The target is a PadR N-terminal domain-containing transcription regulator from Nocardiaceae: MGSLSGSAMLDCGLLLLLAERPDHGYSLRDRLEKFGLHIHDEPGVLYRRLHVLERRGLIEHCLHRSSRGPTRKVYSATAVGMAELDNQASSLRDTFGIIRQWLIAHSDLIADDVDR

The starting binder is a nanobody: EVQLLESGGGLVQAGDSLRLSCAASGRTFSVKVMGWFRQAPGKEREFVAAISWYRGSTYYADSVKGRFTISRDNAKNTVYLQMNSLKPEDTAIYYCAAGEGYSLALFARGEFEPYWGQGTQVTVSS

Folding the sequences together gives this model.
Amino acid sequence: MGSLSGSAMLDCGLLLLLAERPDHGYSLRDRLEKFGLHIHDEPGVLYRRLHVLERRGLIEHCLHRSSRGPTRKVYSATAVGMAELDNQASSLRDTFGIIRQWLIAHSDLIADDVDR
Amino acid sequence: EVQLLESGGGLVQAGDSLRLSCAASGRTFSVKVMGWFRQAPGKEREFVAAISWYRGSTYYADSVKGRFTISRDNAKNTVYLQMNSLKPEDTAIYYCAAGEGYSLALFARGEFEPYWGQGTQVTVSS
């Protein structure tokens, strides 16, 4: 059965959000939290996952100069990243199917008088 | 930078068809979605249609569904808007826009379109 680890879920979330639009680290942290992927109390975890995704060629960055602040890395999904996103979506659909069947079986197990 | 060049606007009668074109040039590798917005006199600019480079997915405003079709030329960085069964309410300046993310929903909300054309006038007389 496909099980999602914390870092695997974080990586999937980051790739999806960056595919939706390019972004930088502070904004990504907020978007992940709103998506339900929490990265509390560990400074640098987000940037370590971004580094891993970039080393895998799934995302890339450019430097964005701001007239009012420091230069920031803006990340975006690559073509390879979009192909991986498709693979992730397929794998997640398979896992969801397994989870659904498990919940049905559990429901049947605890029901006193389930129809045949 | 990305430059957008619109063409195909004009004056037509209600019920007629018109085809708009938008060609992208410059650093076009960063363009992932292209589409159209329109602005009638005295009104807010509104989304019309968009197409994504991801799977060729399309998205339309409710007011144009079934009448307008957006398409892309695979060999060119050009999108087309085929406008059929035109109504006086379709009278507006039509703007081409391009985005660097793949999300059609975000594009339609206008949150991150860094590139805009100068617009082309479409006038539909009754």
């Amino acid at each position: 059965m496909g099980s999602l680890s914390g870092s695997a879920m974080l990586d999937c979330g980051l790739l999806l959000l960056l595919a939706e639009r390019p972004d930088h680290g502070y904004s990504l942290r907020d978007r992940l939290e709103k998506f339900g992927l929490h990265i509390h109390d560990e400074p640098g975890v987000l940037y370590r996952r971004l580094h891993v995704l970039e080393r895998r060629g799934l995302i890339e960055h450019c430097l964005h100069r701001s007239s009012r602040g420091p230069t920031r890395k803006v990340y975006s999904a690559t073509a390879v990243g979009m192909a991986e996103l498709d693979n992730q979506a397929s794998s997640l659909r398979d896992t969801f199917g397994i989870i659904r069947q498990w919940l049905i079986a559990h429901s049947d197990l605890i029901a006193d008088d389930v129809d045949r | 930078e990305v430059q957008l060049l619109e063409s195909g606007g004009g004056l037509v009668q209600a019920g007629d068809s018109l085809r708009l074109s938008c060609a992208a040039s410059g650093r076009t590798f960063s363009v992932k979605v292209m589409g159209w917005f329109r602005q009638a006199p005295g009104k807010e600019r509104e989304f019309v249609a968009a197409i994504s480079w991801y799977r060729g997915s399309t998205y339309y405003a409710d007011s144009v569904k079934g009448r307008f079709t957006i398409s892309r030329d695979n060999a060119k960085n050009t999108v087309y808007l085929q406008m059929n069964s035109l109504k006086p309410e379709d009278t507006a300046i039509y703007y081409c826009a391009a985005g660097e993310g793949y999300s059609l929903a975000l594009f339609a909300r206008g949150e991150f379109e860094p590139y805009w054309g100068q617009g082309t006038q479409v006038t539909v007389s009754s």

Residues are numbered sequentially along each chain, not by an antibody scheme. Every structure and outcome here is a model's prediction, and none is a laboratory measurement.

The nanobody starts out across two target helices and a loop. From CDR2, Y54 lies against the target's helical M82 and D86 and hydrogen-bonds to D86, while R55 forms a salt bridge with the same carboxylate. From CDR3, Y102 packs against target A19 and M82, and the backbone of Y102 and S103 hydrogen-bonds to the target backbone at A19 and E20, where a helix ends. Binder L106, F112 and E100 cover target E20 and the loop residues that follow, R21 and P22. Each variant edits the parent, meaning the best binder so far.

## Variant 1: S30G, G56D

With S30G in CDR1 and G56D in CDR2, the modelled interface improves, and this variant becomes the parent. Neither position does much directly. S30 has no stable contact, G30 only grazes target P22 and S76, and position 56 has no steady partner before or after.

The pose shifts, however, and binder F29 gains packing against E60, H61 and C62 on a target strand. In exchange, Y102 and S103 lose their backbone hydrogen bonds to target E20, and L106 leaves target R21. Glycine's flexibility may let CDR1 lay the phenyl ring on the strand, but its effect cannot be separated from that of G56D.

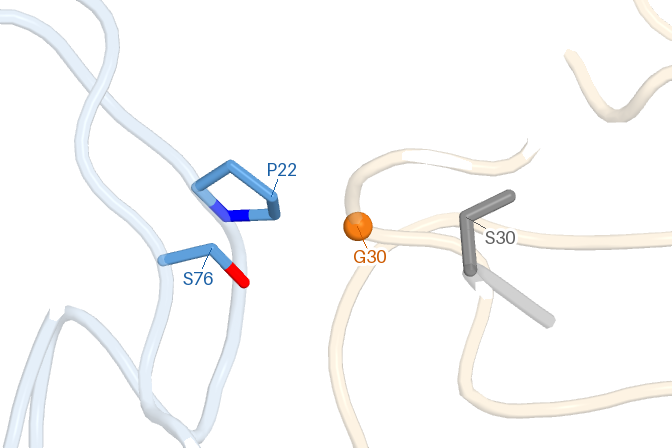
S30G beside target P22 and S76, with the old side chain in gray, the new in orange and target residues in blue. These views use one predicted model apiece and draw its polar contacts as dashes; the text goes by what most predictions agree on, which may be fewer bonds.

## Variant 2: F29M, Y54E, R55I, Y102L

Together, F29M, Y54E, R55I and Y102L are predicted to be very harmful, and the parent stays. The model cannot place this variant reliably, so I can reason only from the old contacts. Three aromatic rings disappear, including that of Y102, which in the parent packs on target A19, A77 and M82. Target D86 also loses its salt-bridge partner and would face a glutamate, probably a repulsive pairing.

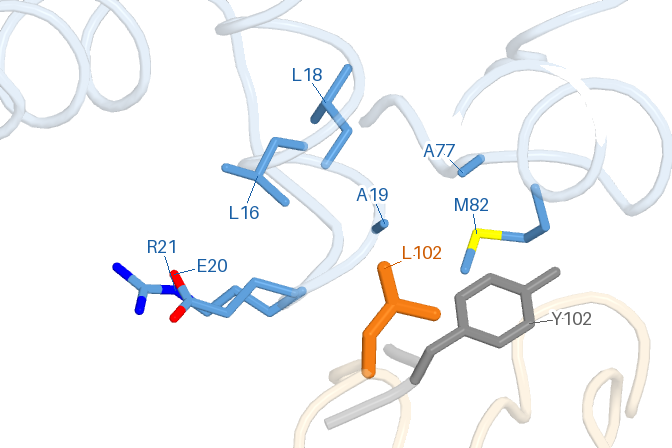
Y102L laid onto the parent's pose, among target residues including A19, A77 and M82.

## Variant 3: F29S, E100Q, L106F, A108G

The variant carrying F29S, E100Q, L106F and A108G is much less likely to bind, by the model, and is dropped. No dependable pose emerges. In the parent, F29 spreads over the target's strand residues E60, H61, C62, V74 and S76, a surface that a small polar serine could hardly cover. That loss is a plausible cause, though the edits also alter the side chains resting on target P22 and E20.

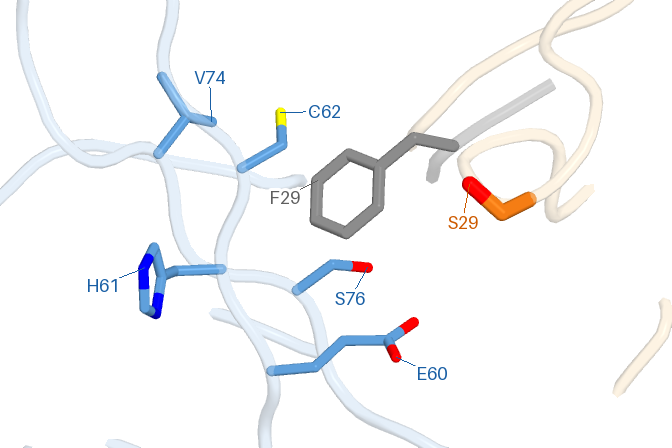
F29S superimposed on the parent's pose, with target E60, H61, C62, V74 and S76.

## Variant 4: F29V, Y54M

After F29V and Y54M, the modelled interface deteriorates sharply, so neither edit is kept. Both replacements are hydrophobic, yet the pose becomes uncertain. Valine is short and branched where F29 offers the target strands a broad face, and methionine cannot reproduce the hydrogen bond from Y54 to target D86. Hydrophobicity alone seems insufficient at one or both positions.

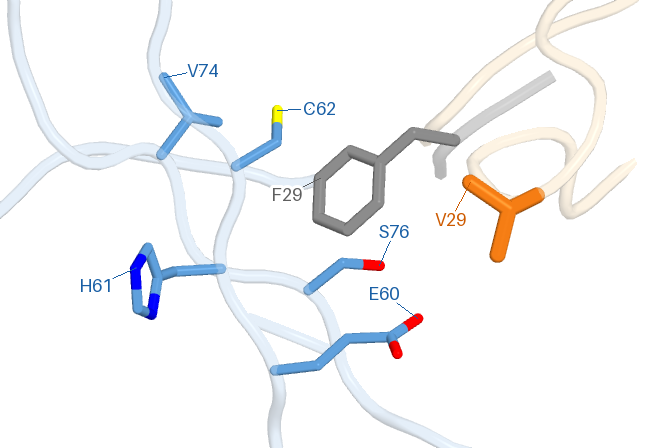
F29V laid onto the parent's pose, facing target E60, H61, C62, V74 and S76.

## Variant 5: R55I, Y102D

Pairing R55I with Y102D makes binding far less likely, by the model, and the parent stands. The variant has no trustworthy pose. Isoleucine cannot replace the salt bridge from R55 to target D86. Aspartate lacks the ring that Y102 sets against target A19 and M82, and would put a charge on that nonpolar patch. Either change could account for the result.

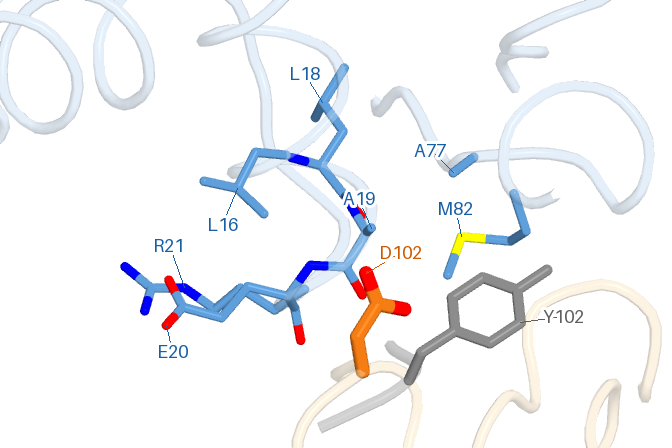
Y102D overlaid on the parent's pose, near target A19, E20, A77 and M82.

## Variant 6: K32R, Y102L

K32R with Y102L is predicted to be strongly harmful, and both are discarded. The model no longer settles on a placement. In the parent, K32 only brushes target S76 and A77, whereas Y102 both packs and hydrogen-bonds to the backbone of target A77. I suspect the leucine, which is nonpolar but has neither the reach nor the hydroxyl of tyrosine.

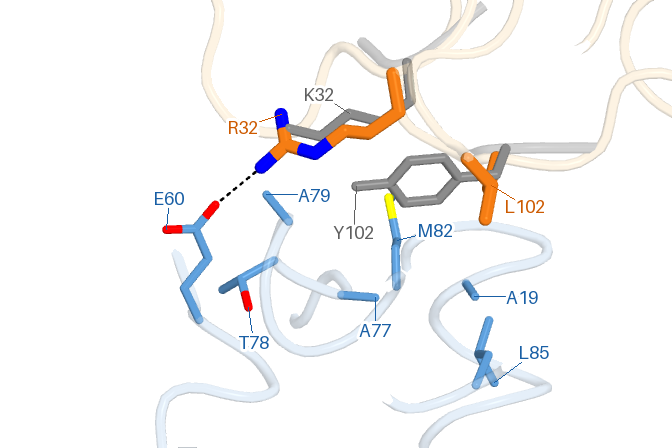
Y102L and K32R, with target residues including A19, E60, A77 and M82.

## Variant 7: R55H, E100K, G101S, Y102R

The modelled interface deteriorates badly under R55H, E100K, G101S and Y102R, leaving the parent in place. There is no reliable new pose to inspect. Histidine is shorter than arginine and mostly neutral, so it is probably a poorer partner for target D86. In CDR3, the Y102 ring gives way to a flexible cation, the charge beside target P22 reverses, and a side chain appears where G101 skims target A19 through P22.

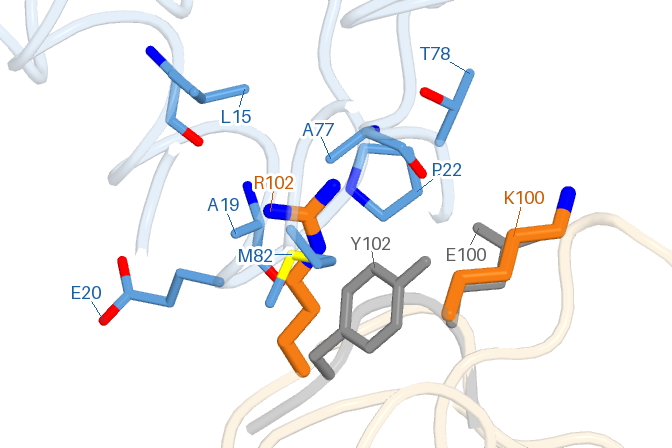
Y102R and E100K laid onto the parent's pose, near target A19, P22, A77 and M82.

## Variant 8: K32R, V33I, E100Q, E113R

K32R, V33I, E100Q and E113R are predicted to be harmless as a set, but bring no clear gain and are not carried forward. Where lysine makes only glancing contact, R32 forms a salt bridge with target E60 and a hydrogen bond to the backbone of target A77. Binder Y102 loses its own bond to that backbone, so gain and loss may cancel.

Q100 rests on target P22 as E100 does, suggesting that this contact needs no charge, and binder positions 33 and 113 remain without stable contacts. The tolerance of R32 here also points to Y102L as the trouble in variant 6.

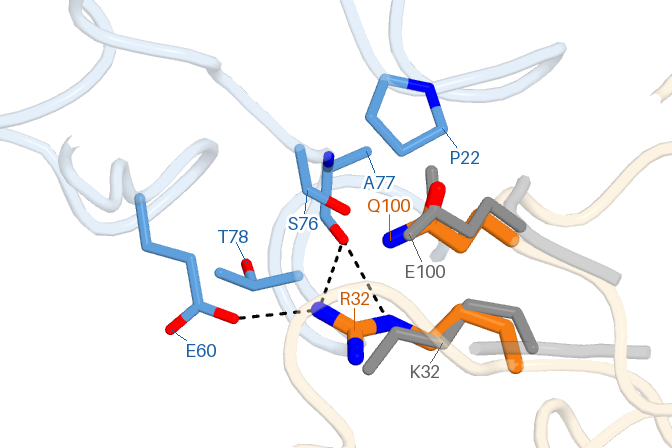
K32R and E100Q beside target P22, E60, S76, A77 and T78.

## Variant 9: Y54F, F112T

With Y54F and F112T, the nanobody is far less likely to bind, by the model, and the parent is retained. The predicted placement becomes unreliable. Phenylalanine preserves the ring that lies on target M82 but removes the hydroxyl that bonds to target D86. Threonine, meanwhile, takes away the aromatic face resting on target R21. The missing hydroxyl may matter greatly, but this pair does not isolate it.

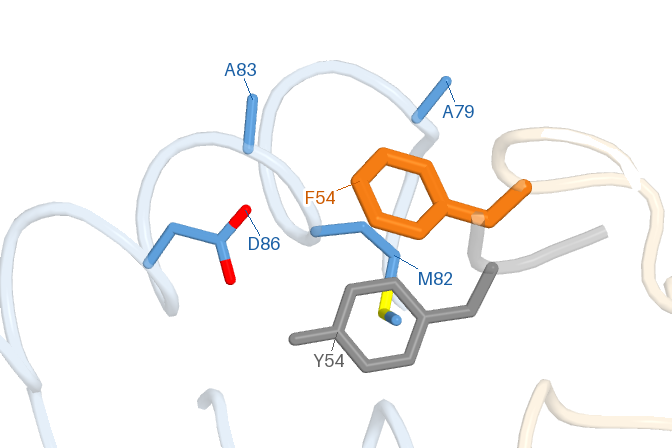
Y54F with target A79, M82, A83 and D86.

## Variant 10: F29G, R55K

F29G combined with R55K is predicted to be harmful, though less drastically, and is not adopted. K55 maintains the salt bridge to target D86, so lysine can supply that contact. G29 holds none of the strand packing of F29, and binder Y102 loses both its packing and its hydrogen bond at target A77. The missing phenyl ring is the likelier cause, perhaps because it also helps position the rest of the nanobody.

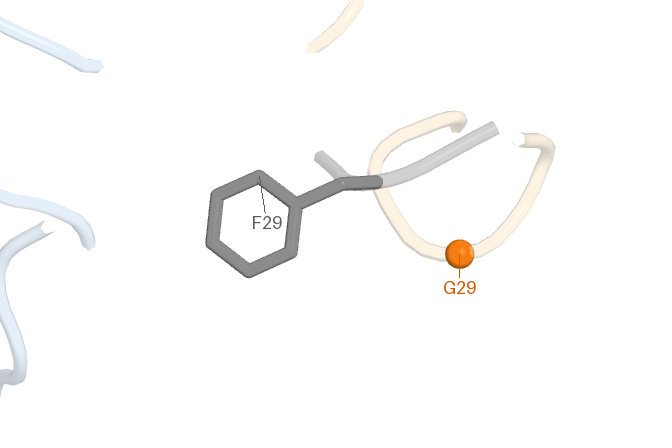
F29G with the parent laid onto the new pose, and no target residue near enough to draw.

## Variant 11: F112Y, P114L

F112Y and P114L, both in CDR3, improve the modelled interface and pass into the new parent. F112 packs against target R21, whereas Y112 hydrogen-bonds to the backbone of target E20. Backbone carbonyls at the end of a helix often lack partners, which would make this a good spot for a hydroxyl. Position 114 has no steady target contact in either form, but removing a proline could contribute by relaxing the loop.

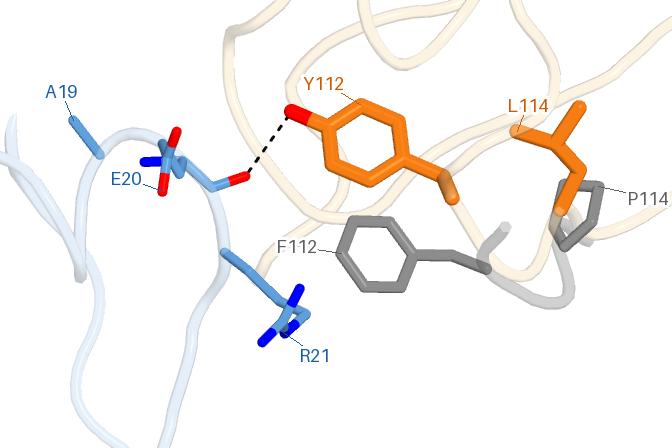
F112Y and P114L with target A19, E20 and R21.

## Variant 12: F29P, G30R, E100I, Y112W

The combination of F29P, G30R, E100I and Y112W is predicted to be severely harmful and is set aside. The model finds no convincing pose. Proline removes the ring covering the target strands and, together with the loss of G30, would restrict the CDR1 backbone. Tryptophan cannot place a donor where Y112 does for target E20, and isoleucine puts a branched side chain against target P22.

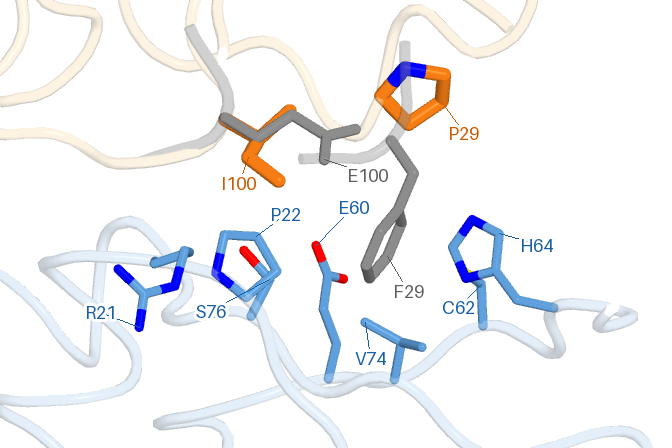
F29P and E100I superimposed on the parent's pose, near target P22, E60, C62 and V74.

## Variant 13: K32H, G99A, E100Q, A105I

K32H, G99A, E100Q and A105I make the nanobody more likely to bind, by the model, and all are carried forward. The contacts explain little of this. H32 grazes target S76 and A77 much as lysine does, while losing a faint contact with target E60. Q100 stays on target P22, and binder positions 99 and 105 still have no stable partner. Binder F29 does regain packing on target V74, which is absent in the preceding parent, so the loops may be seated a little differently.

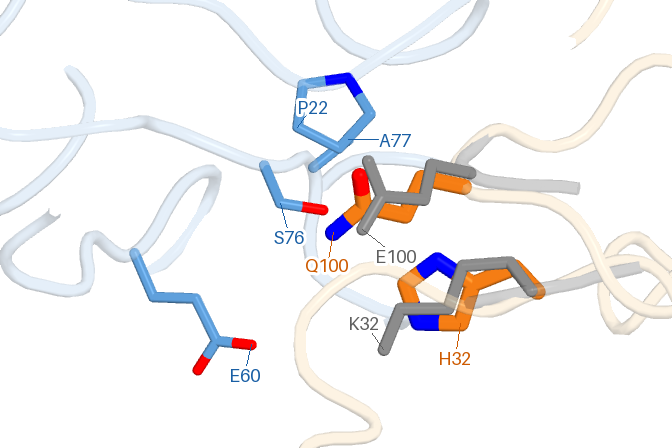
E100Q and K32H beside target P22, E60, S76 and A77.

## Variant 14: Y54F, R55P

When Y54F and R55P are introduced, the modelled interface deteriorates greatly, and the parent stays. The pose is too uncertain to read. Both side-chain bonds to target D86 are removed at once, the hydrogen bond from Y54 and the salt bridge from R55. Proline may also distort CDR2, and the remaining ring evidently cannot compensate.

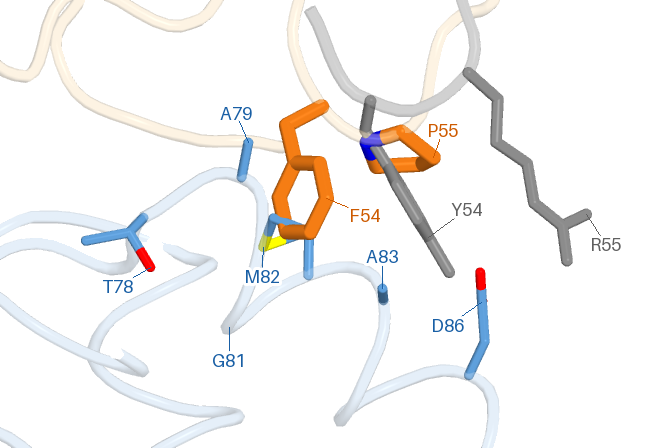
Y54F and R55P laid onto the parent's pose, near target A79, M82, A83 and D86.

## Variant 15: G30R, Y54F, Y102F, Y112H

G30R, Y54F, Y102F and Y112H leave the nanobody much less likely to bind, by the model, and none is kept. No well-defined pose results. The tyrosine edits preserve aromatic rings but strip the hydroxyls directed at target D86 and the backbone of target A77 and E20. This suggests that the tyrosines supply more than packing, although a bulky arginine at position 30, close to target P22 and S76, could also be responsible.

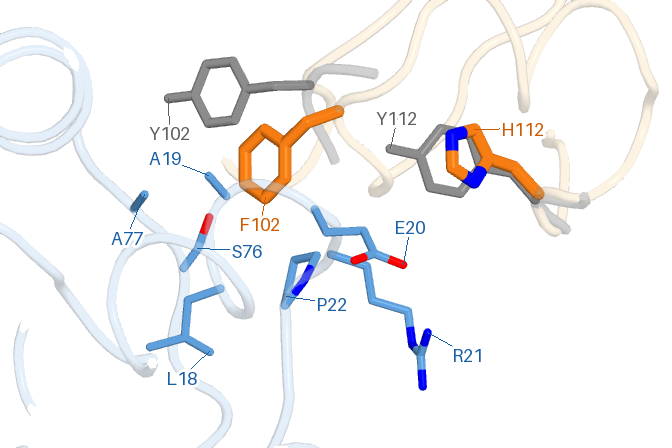
Y102F and Y112H overlaid on the parent's pose, near target A19, E20, R21 and A77.

## Variant 16: F29Y, Y54W

Enlarging two aromatics through F29Y and Y54W is predicted to be very harmful, so the parent is unchanged. The model cannot dock the variant with confidence. A hydroxyl on F29 may find no room or partner on the target strands, and tryptophan would change both the shape against target M82 and the donor geometry at target D86. At least one site seems to need a particular ring.

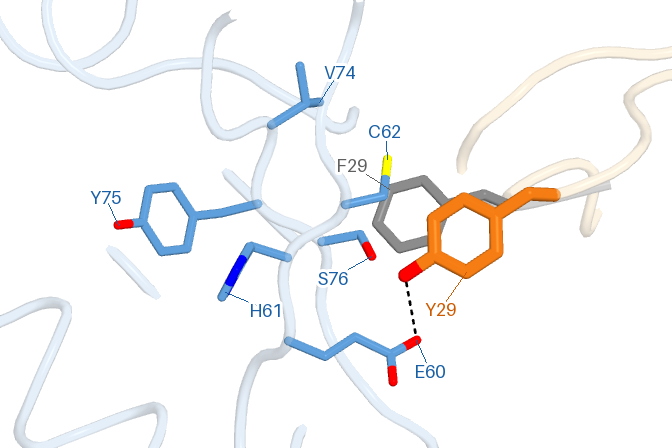
F29Y with target E60, H61, C62, V74, Y75 and S76.

## Variant 17: Y54K, G101V

With Y54K and G101V, the modelled interface deteriorates steeply, and the edits are dropped. Again the placement is unreliable. Lysine could in principle pair with target D86, but it has no ring to lay on target M82. Valine adds bulk where G101 passes close to target A19 through P22, and could displace the neighboring binder residue Y102.

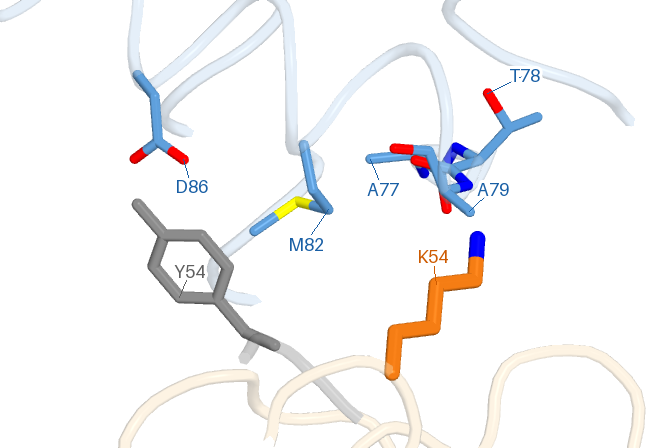
Y54K laid onto the parent's pose, with target A77, T78, A79, M82 and D86.

## The resulting design

The best design is variant 13, which carries S30G, K32H, G56D, G99A, E100Q, A105I, F112Y and P114L. Its interface is confidently predicted, and by the model it is far more likely to bind than the starting nanobody.

Its sequence is: EVQLLESGGGLVQAGDSLRLSCAASGRTFGVHVMGWFRQAPGKEREFVAAISWYRDSTYYADSVKGRFTISRDNAKNTVYLQMNSLKPEDTAIYYCAAAQGYSLILFARGEYELYWGQGTQVTVSS

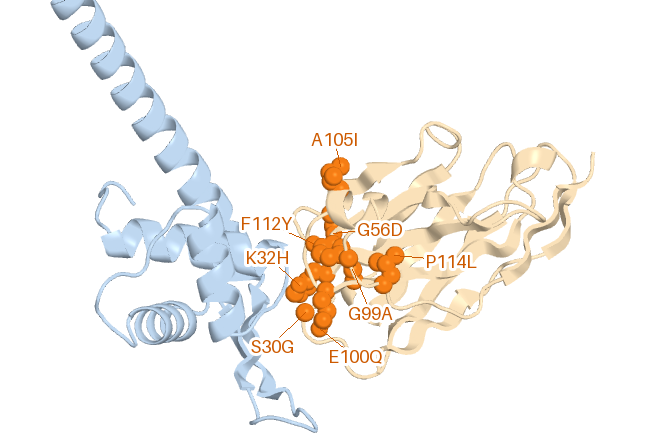
The whole final complex, with the target in pale blue, the binder in pale orange and side chains that differ from the start as orange spheres.

## What this target wants

The predictions favor an aromatic anchor from each binder loop. F29 covers the target strands at E60, H61, C62, V74 and S76. Y54 packs on target M82 and hydrogen-bonds to target D86, supported by a positive charge at binder position 55. Y102 lies against target A19, A77 and M82 and bonds to the backbone of A19 and A77.

Around these anchors, the favored design has a tyrosine at 112 reaching the backbone of target E20, a leucine at 106 against that same residue, and glutamine at 100 on target P22, where glutamate also fits. It keeps glycine at 30 and 101, where the binder passes close to the target.

The predictions argue against shrinking or enlarging the anchor rings, removing the tyrosine hydroxyls, losing the cation beside target D86, or crowding those glycines. Because every variant combines edits, these remain inferences about individual positions. The predicted gains all come from editing around the anchors while leaving F29, Y54, R55 and Y102 intact.